Biochemist: The target is a glutathione peroxidase: MKPLLSLLLTMSIFSTVCAEKSTLDIPLKDIDGKSTSLKAHKGKVMLVVNVASQCGLTRQYKQLQTVHSKYAKKGFTVLGFPCNQFGRQEPGSELEIKKFCSDNYNVTFPLHSKIEVNGKNAHPLYKKIKKESGGSDKISWNFEKFLLDGNGKVIKRFSPRTKPDSKEITSEIEKALN

The starting binder is: SPEEIMDEMEDLMEESDEEVLRFLKENGTPGVREMARRIERLVRRGELTPDEAEQMLLQLLDLHYQEMLARERAQQ

In silico complex, binder last:
Amino acid sequence: MKPLLSLLLTMSIFSTVCAEKSTLDIPLKDIDGKSTSLKAHKGKVMLVVNVASQCGLTRQYKQLQTVHSKYAKKGFTVLGFPCNQFGRQEPGSELEIKKFCSDNYNVTFPLHSKIEVNGKNAHPLYKKIKKESGGSDKISWNFEKFLLDGNGKVIKRFSPRTKPDSKEITSEIEKALN
Amino acid sequence: SPEEIMDEMEDLMEESDEEVLRFLKENGTPGVREMARRIERLVRRGELTPDEAEQMLLQLLDLHYQEMLARERAQQ
Repeated sequence: MKPLLSLLLTMSIFSTVCAEKSTLDIPLKDIDGKSTSLKAHKGKVMLVVNVASQCGLTRQYKQLQTVHSKYAKKGFTVLGFPCNQFGRQEPGSELEIKKFCSDNYNVTFPLHSKIEVNGKNAHPLYKKIKKESGGSDKISWNFEKFLLDGNGKVIKRFSPRTKPDSKEITSEIEKALN
Repeated sequence: SPEEIMDEMEDLMEESDEEVLRFLKENGTPGVREMARRIERLVRRGELTPDEAEQMLLQLLDLHYQEMLARERAQQ
């Protein structure tokens, strides 16, 4: 009984682990409210960034767009996640955020619906990538960055103060693309 | 000008924590200066983790930024 039940439990546990929701499968909404997931970007190196329109760091949108444009055809994308948790610096609607990004920074990389990244109601994507990074469970401010490989595994996490076009980030993007 | 304020913020993002706190003590409003001194004391006493210190510093930099923008607007 124990060996047969153990075999069935092992197969069930293995199936459950194999069916465990990957980072790519986590449900998202894009900035237009359309259902999506990171599966749309499978095989691409991804830079995941929590963003805001009214921050002293908001000029980083320019460097994010520069990096996106430079590497997009090589299998890279920036992914922006508006968040109002830091200084209440993203109070606007998704429509207002989309317009701000287009008008001021010519953003062409994907933006998503506004989420929380810290606390009990943090979005499952952020709970997972914070845990996988092995660092703090807390996003420190606007424009913190996570580099993910094409399967959605965290490669590296970067401080809000690290510019998107710095050699610290671009060398990791290039390494991941090779 | 707002442009000069943003340039200053970008420069500060690249400085060491010690240099940023010194700048804020010299150039901040009374509230920003007091908080900069408080952060220095907490760091000196080992009462903040590195992550807590970074978060407090980023919050203080943002407060300084917002106050400089408000001052600029009041003088227009």

How does it sit?

Structural biologist: The structures and outcomes here are all model predictions, not experimental findings. The helical binder lies across mostly loops of the target. From its first helix, Asp7 and Glu10 pair with target Arg59, while Met13 rests on target Leu57 and Arg161. From its fourth, Leu58 contacts target Ser140, Trp141, Pro160 and Arg161.

Biochemist: How does changing the binder's glutamate 10 to tyrosine and leucine 58 to phenylalanine affect it?

Structural biologist: It probably underperforms the starting design, which remains our baseline. Tyr10 trades a salt bridge with target Arg59 for packing, and Phe58 loses target Ser140. The lost charge or added bulk could be responsible.

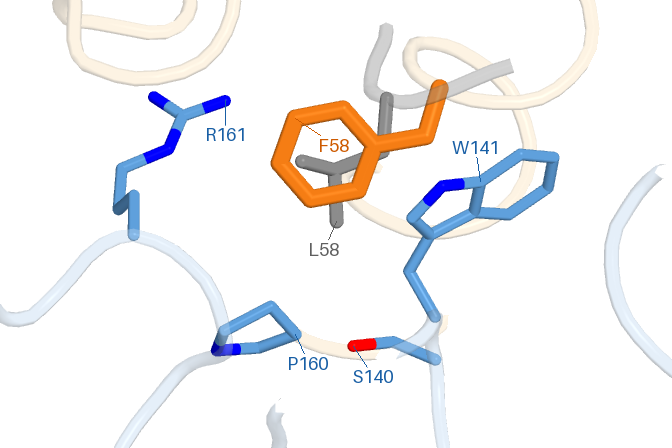
Leucine 58 to phenylalanine near target Trp141, Pro160 and Arg161, with the old side chain gray, the new orange and target residues blue. Dashes in these pictures mark polar contacts in a single prediction; the discussion ignores those that don't recur across predictions.

Biochemist: Does leucine 61 to methionine, in the fourth helix, weaken or strengthen the grip?

Structural biologist: It is predicted to strengthen it, and becomes the baseline. Neither side chain steadily touches the target, so the contacts don't explain the gain.

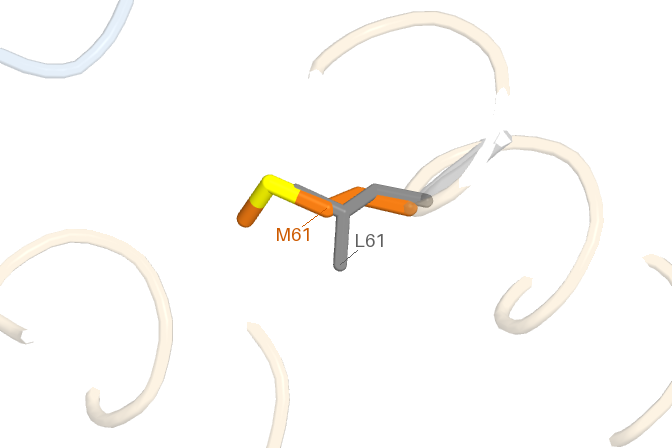
Leucine 61 to methionine, with no target residue close enough to show.

Biochemist: Would binding be better or worse after glutamate 10 to aspartate and, in the fourth helix, aspartate 51 to alanine?

Structural biologist: Better, in the model, and both carry forward. The shorter Asp10 keeps the salt bridge to target Arg59 but gives up Lys163. Ala51 loses a hydrogen bond to target Ser136. This design alone cannot apportion the credit.

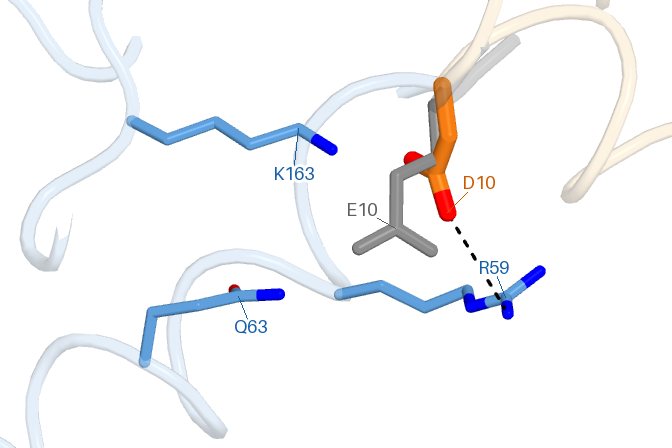
Glutamate 10 to aspartate near target Arg59 and Lys163.

Biochemist: Is it true, as a colleague thinks, that leucine 58 to histidine binds more poorly than the baseline?

Structural biologist: Yes, far more poorly by prediction. His58 still contacts target Trp141, Pro160 and Arg161, but binder Asp62 and Gln66 lose hydrogen bonds to the target backbone. A polar ring probably suits this largely nonpolar patch less than leucine.

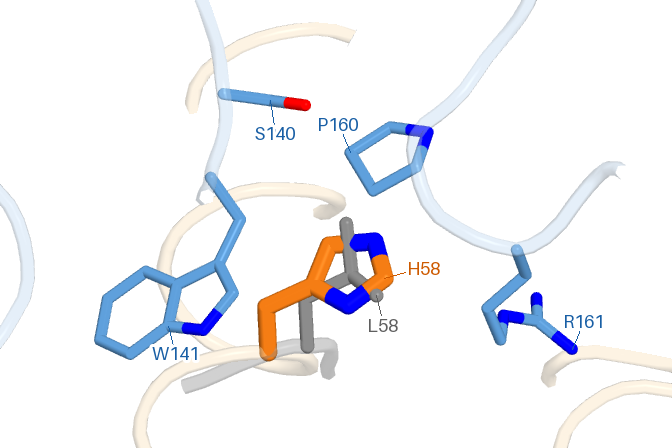
Leucine 58 to histidine beside target Trp141, Pro160 and Arg161.

Biochemist: Evaluate aspartate 10 to glutamate with leucine 12 to isoleucine, both in the first helix.

Structural biologist: This probably underperforms the baseline. Glu10 still pairs with target Arg59, Ile12 loses a faint contact with target Arg161, and binder Met9 leaves target Gly56. Either substitution could be at fault.

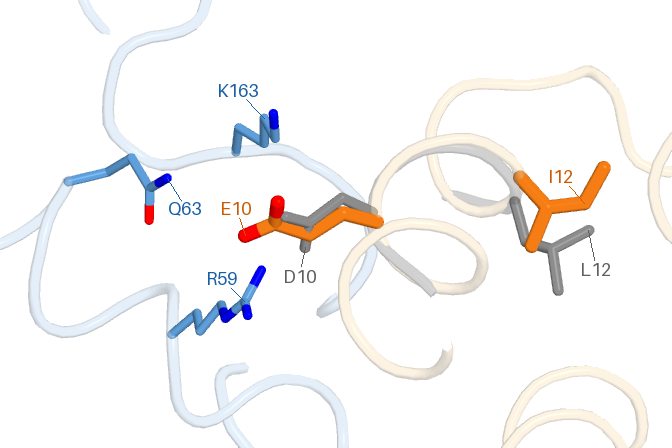
Aspartate 10 to glutamate and leucine 12 to isoleucine, with target Arg59 and Lys163.

Biochemist: What does glutamate 54 to valine, in the fourth helix, do to the grip?

Structural biologist: It weakens the predicted grip. Glutamate hydrogen-bonds to target Ser159, whereas valine only grazes Ser140 and Ser159. Those hydroxyls seem to prefer a polar partner.

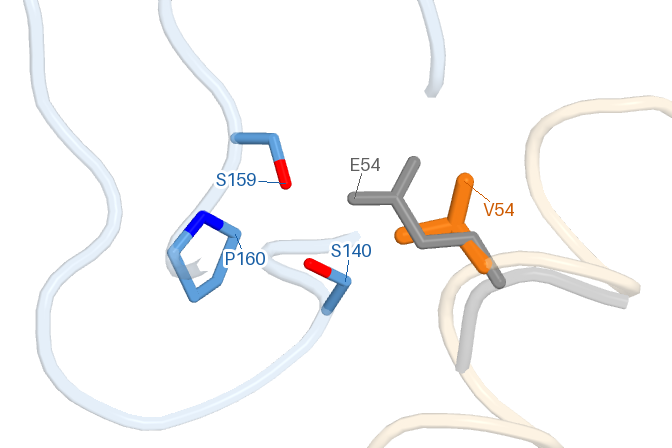
Glutamate 54 to valine near target Ser140 and Ser159.

Biochemist: Is binding better or worse with aspartate 17 to histidine, in the second helix?

Structural biologist: Much worse, the model suggests. The salt bridge with target Arg161 becomes a hydrogen bond. Binder Glu54 now pairs with that arginine, but apparently cannot make up for the missing charge at 17.

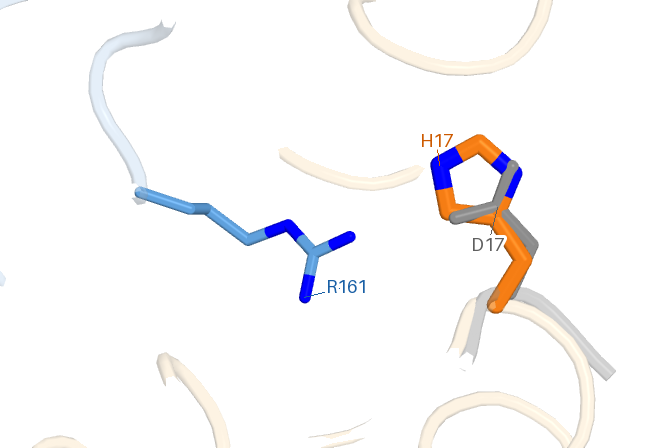
Aspartate 17 to histidine facing target Arg161.

Biochemist: Would my colleague be justified in expecting poorer binding from aspartate 7 to glutamate?

Structural biologist: No, predicted binding is comparable, and the baseline stays. The longer side chain loses its salt bridge and only brushes target Arg59. Perhaps binder Asp10 satisfies that arginine well enough.

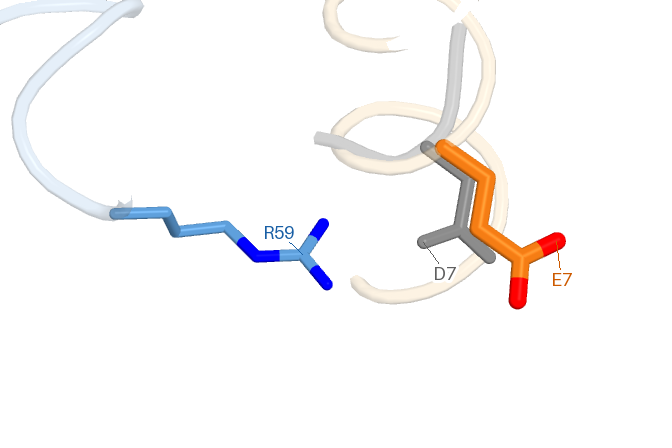
Aspartate 7 to glutamate near target Arg59.

Biochemist: How does returning alanine 51 to aspartate compare with the baseline?

Structural biologist: It probably matches it, so Ala51 stays. The hydrogen bond to target Ser136 returns without evident benefit, which suggests that Asp10 supplied the earlier paired gain.

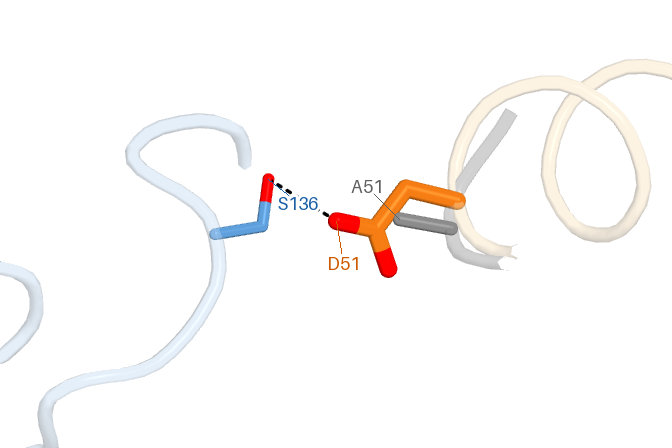
Alanine 51 to aspartate beside target Ser136.

Biochemist: Do methionine 13 to isoleucine and leucine 58 to asparagine loosen or tighten the grip?

Structural biologist: They are predicted to loosen it greatly. Ile13 keeps methionine's packing partners and adds target Lys163, but Asn58 leaves target Pro160 and Arg161, retaining only Trp141. I suspect the small, polar asparagine, though it isn't tested alone.

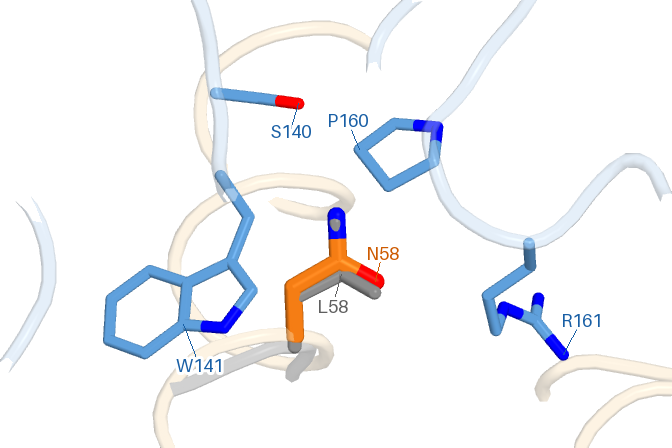
Leucine 58 to asparagine near target Trp141, Pro160 and Arg161.

Biochemist: Better or worse after glutamate 3 to arginine, in the first helix, and leucine 58 to glycine?

Structural biologist: Far worse, by prediction. Position 3 hardly reaches target Arg59 either way. Gly58 has no side chain to lay against target Trp141 and Pro160, and glycine tends to destabilize helices, making it the likelier cause.

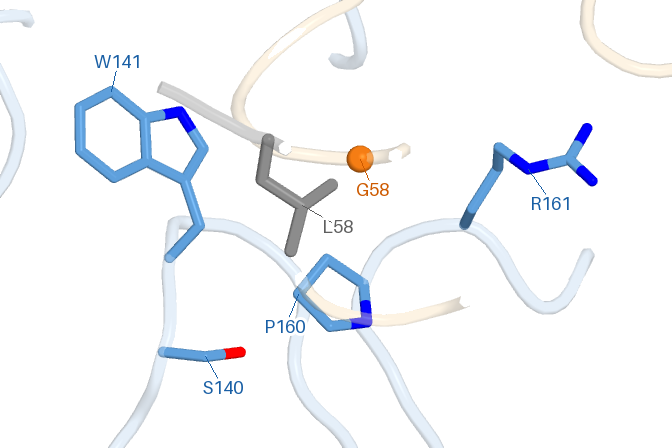
Leucine 58 to glycine near target Trp141, Pro160 and Arg161.

Biochemist: My colleague expects poorer binding from glutamate 15 to glutamine, in a loop, with glutamine 55 to asparagine, in the fourth helix. Is that so?

Structural biologist: No, computed binding is similar, and neither is kept. Position 15 bonds to target Arg161 through backbone, which plausibly makes its charge dispensable. Asn55 keeps the contact with target Ser140 and adds a hydrogen bond to its backbone, to no clear advantage.

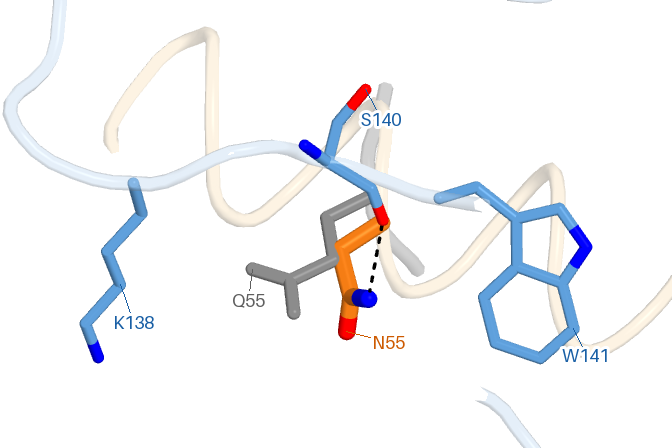
Glutamine 55 to asparagine near target Lys138, Ser140 and Trp141.

Biochemist: Evaluate glutamine 55 to leucine against the baseline.

Structural biologist: It probably falls far short. Leu55 scarcely meets target Ser140, where glutamine rested, and binder Asp62 loses its hydrogen bond to the backbone of target Gly56. A bulky hydrophobic group may sit awkwardly here and shift the helix.

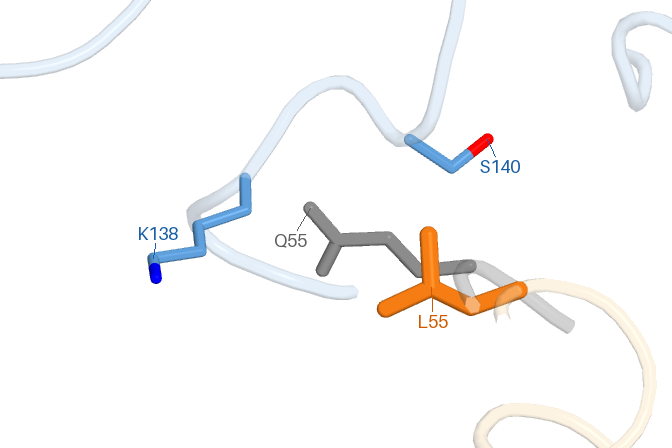
Glutamine 55 to leucine near target Lys138 and Ser140.

Biochemist: Is the grip weaker or stronger with glutamine 55 to alanine and, one turn along, glutamine 59 to methionine?

Structural biologist: Stronger, in the model, and this becomes the baseline. Ala55 still nestles against target Ser140, Met59 takes over the contact with target Trp141, and binder Met61 now reaches target Arg161. Alanine favors helices and methionine suits an aromatic face, but their contributions can't be separated.

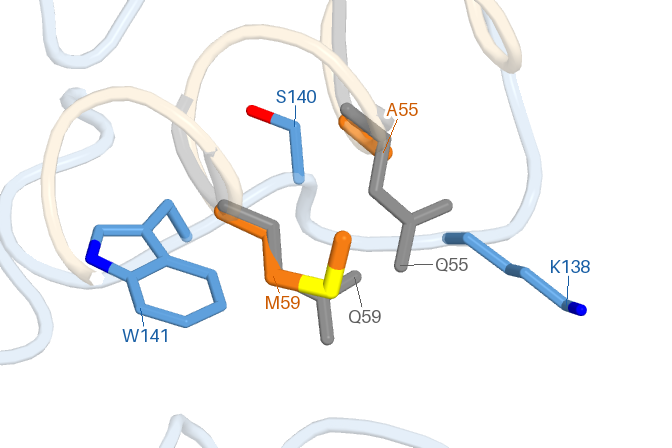
Glutamine 55 to alanine and glutamine 59 to methionine near target Ser140 and Trp141.

Biochemist: Would it bind better or worse after leucine 58 to glutamine and, in the same helix, aspartate 62 to asparagine?

Structural biologist: Much worse, the prediction says, with no reliable placement of the binder. In the baseline, Leu58 covers its nonpolar patch, while Asp62 leans on target Trp141 and hydrogen-bonds to Gln89 and the Gly56 backbone. Disturbing both may be too much, but there are no trustworthy new contacts to inspect.

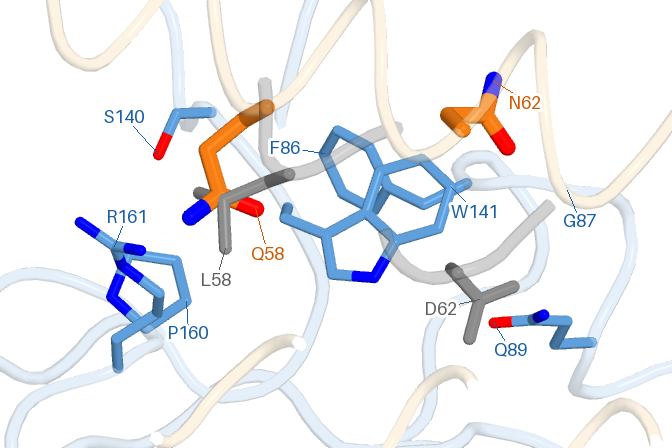
Leucine 58 to glutamine and aspartate 62 to asparagine, with target Gln89, Trp141, Pro160 and Arg161.

Biochemist: Does glutamate 3 to glutamine with leucine 12 to lysine bind more poorly, as my colleague supposes?

Structural biologist: Yes, according to the model. Gln3 remains marginal to target Arg59, and Lys12 has no steady contact. However, target Arg161 loses its backbone hydrogen bonds with binder residues 13 and 15, and its packing with Leu58. A nearby positive charge might displace it.

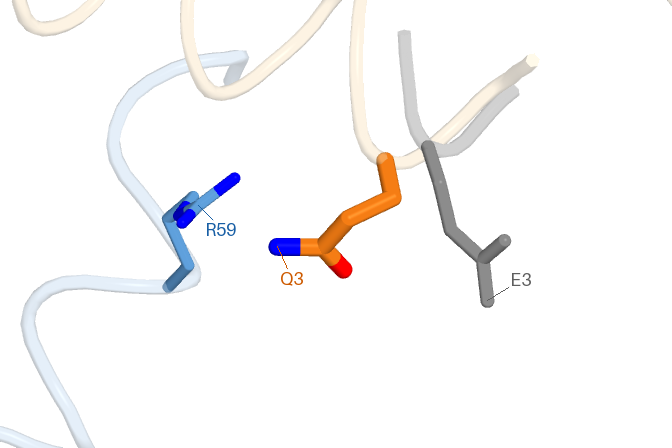
Glutamate 3 to glutamine near target Arg59.

Biochemist: How does the binder's leucine 57 to methionine, in the fourth helix, compare?

Structural biologist: It probably matches the baseline and isn't kept. Leucine only skims target Arg161 and methionine makes no lasting contact, so little seems to be at stake.

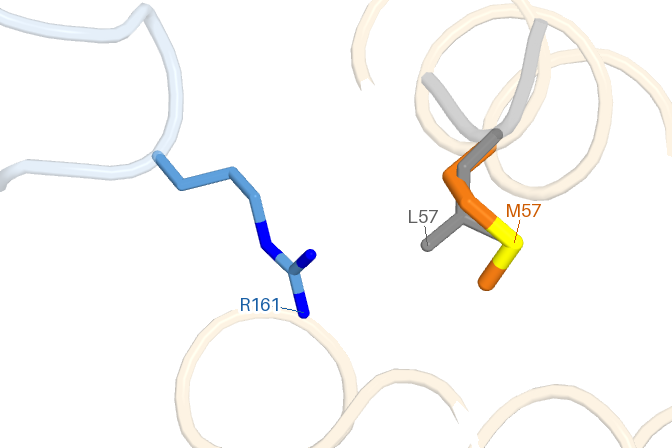
Binder leucine 57 to methionine near target Arg161.

Biochemist: Which design is best overall?

Structural biologist: The one carrying Asp10, Ala51, Ala55, Met59 and Met61. It has a confidently modelled interface and is predicted to bind far better than the start: SPEEIMDEMDDLMEESDEEVLRFLKENGTPGVREMARRIERLVRRGELTPAEAEAMLLMLMDLHYQEMLARERAQQ

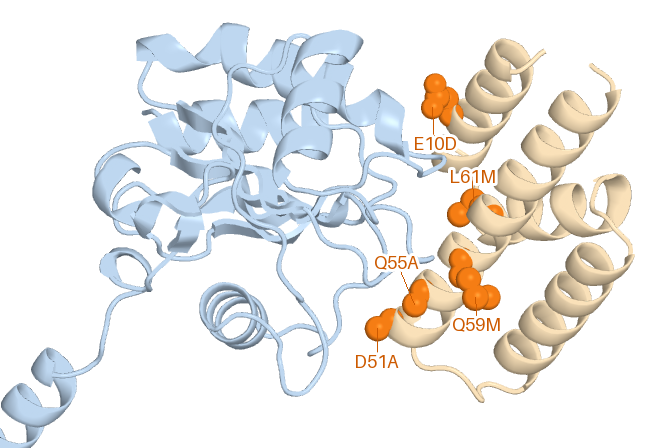
The final complex, with the target pale blue, the binder pale orange and side chains that differ from the start as orange spheres.

Biochemist: What does this target want from a binder?

Structural biologist: The predictions favor acidic partners for its arginines: aspartate at binder position 17 for Arg161, and at 10 for Arg59. They favor leucine at 58 against target Trp141, Pro160 and Arg161, and glutamate at 54 for target Ser159. The best design also has methionines at 13, 59 and 61 for packing, a small alanine at 55, and Asp62 for hydrogen bonds, though of these only Met61 is tested alone. Binder positions 7, 15, 51 and 57 tolerate the substitutions tried.

The predictions argue against removing the charge at 17, valine at 54, leucine at 55 and possibly lysine at 12. Every design replacing Leu58, whether with an aromatic residue, a polar one or glycine, is predicted to bind worse, although only histidine is tested alone.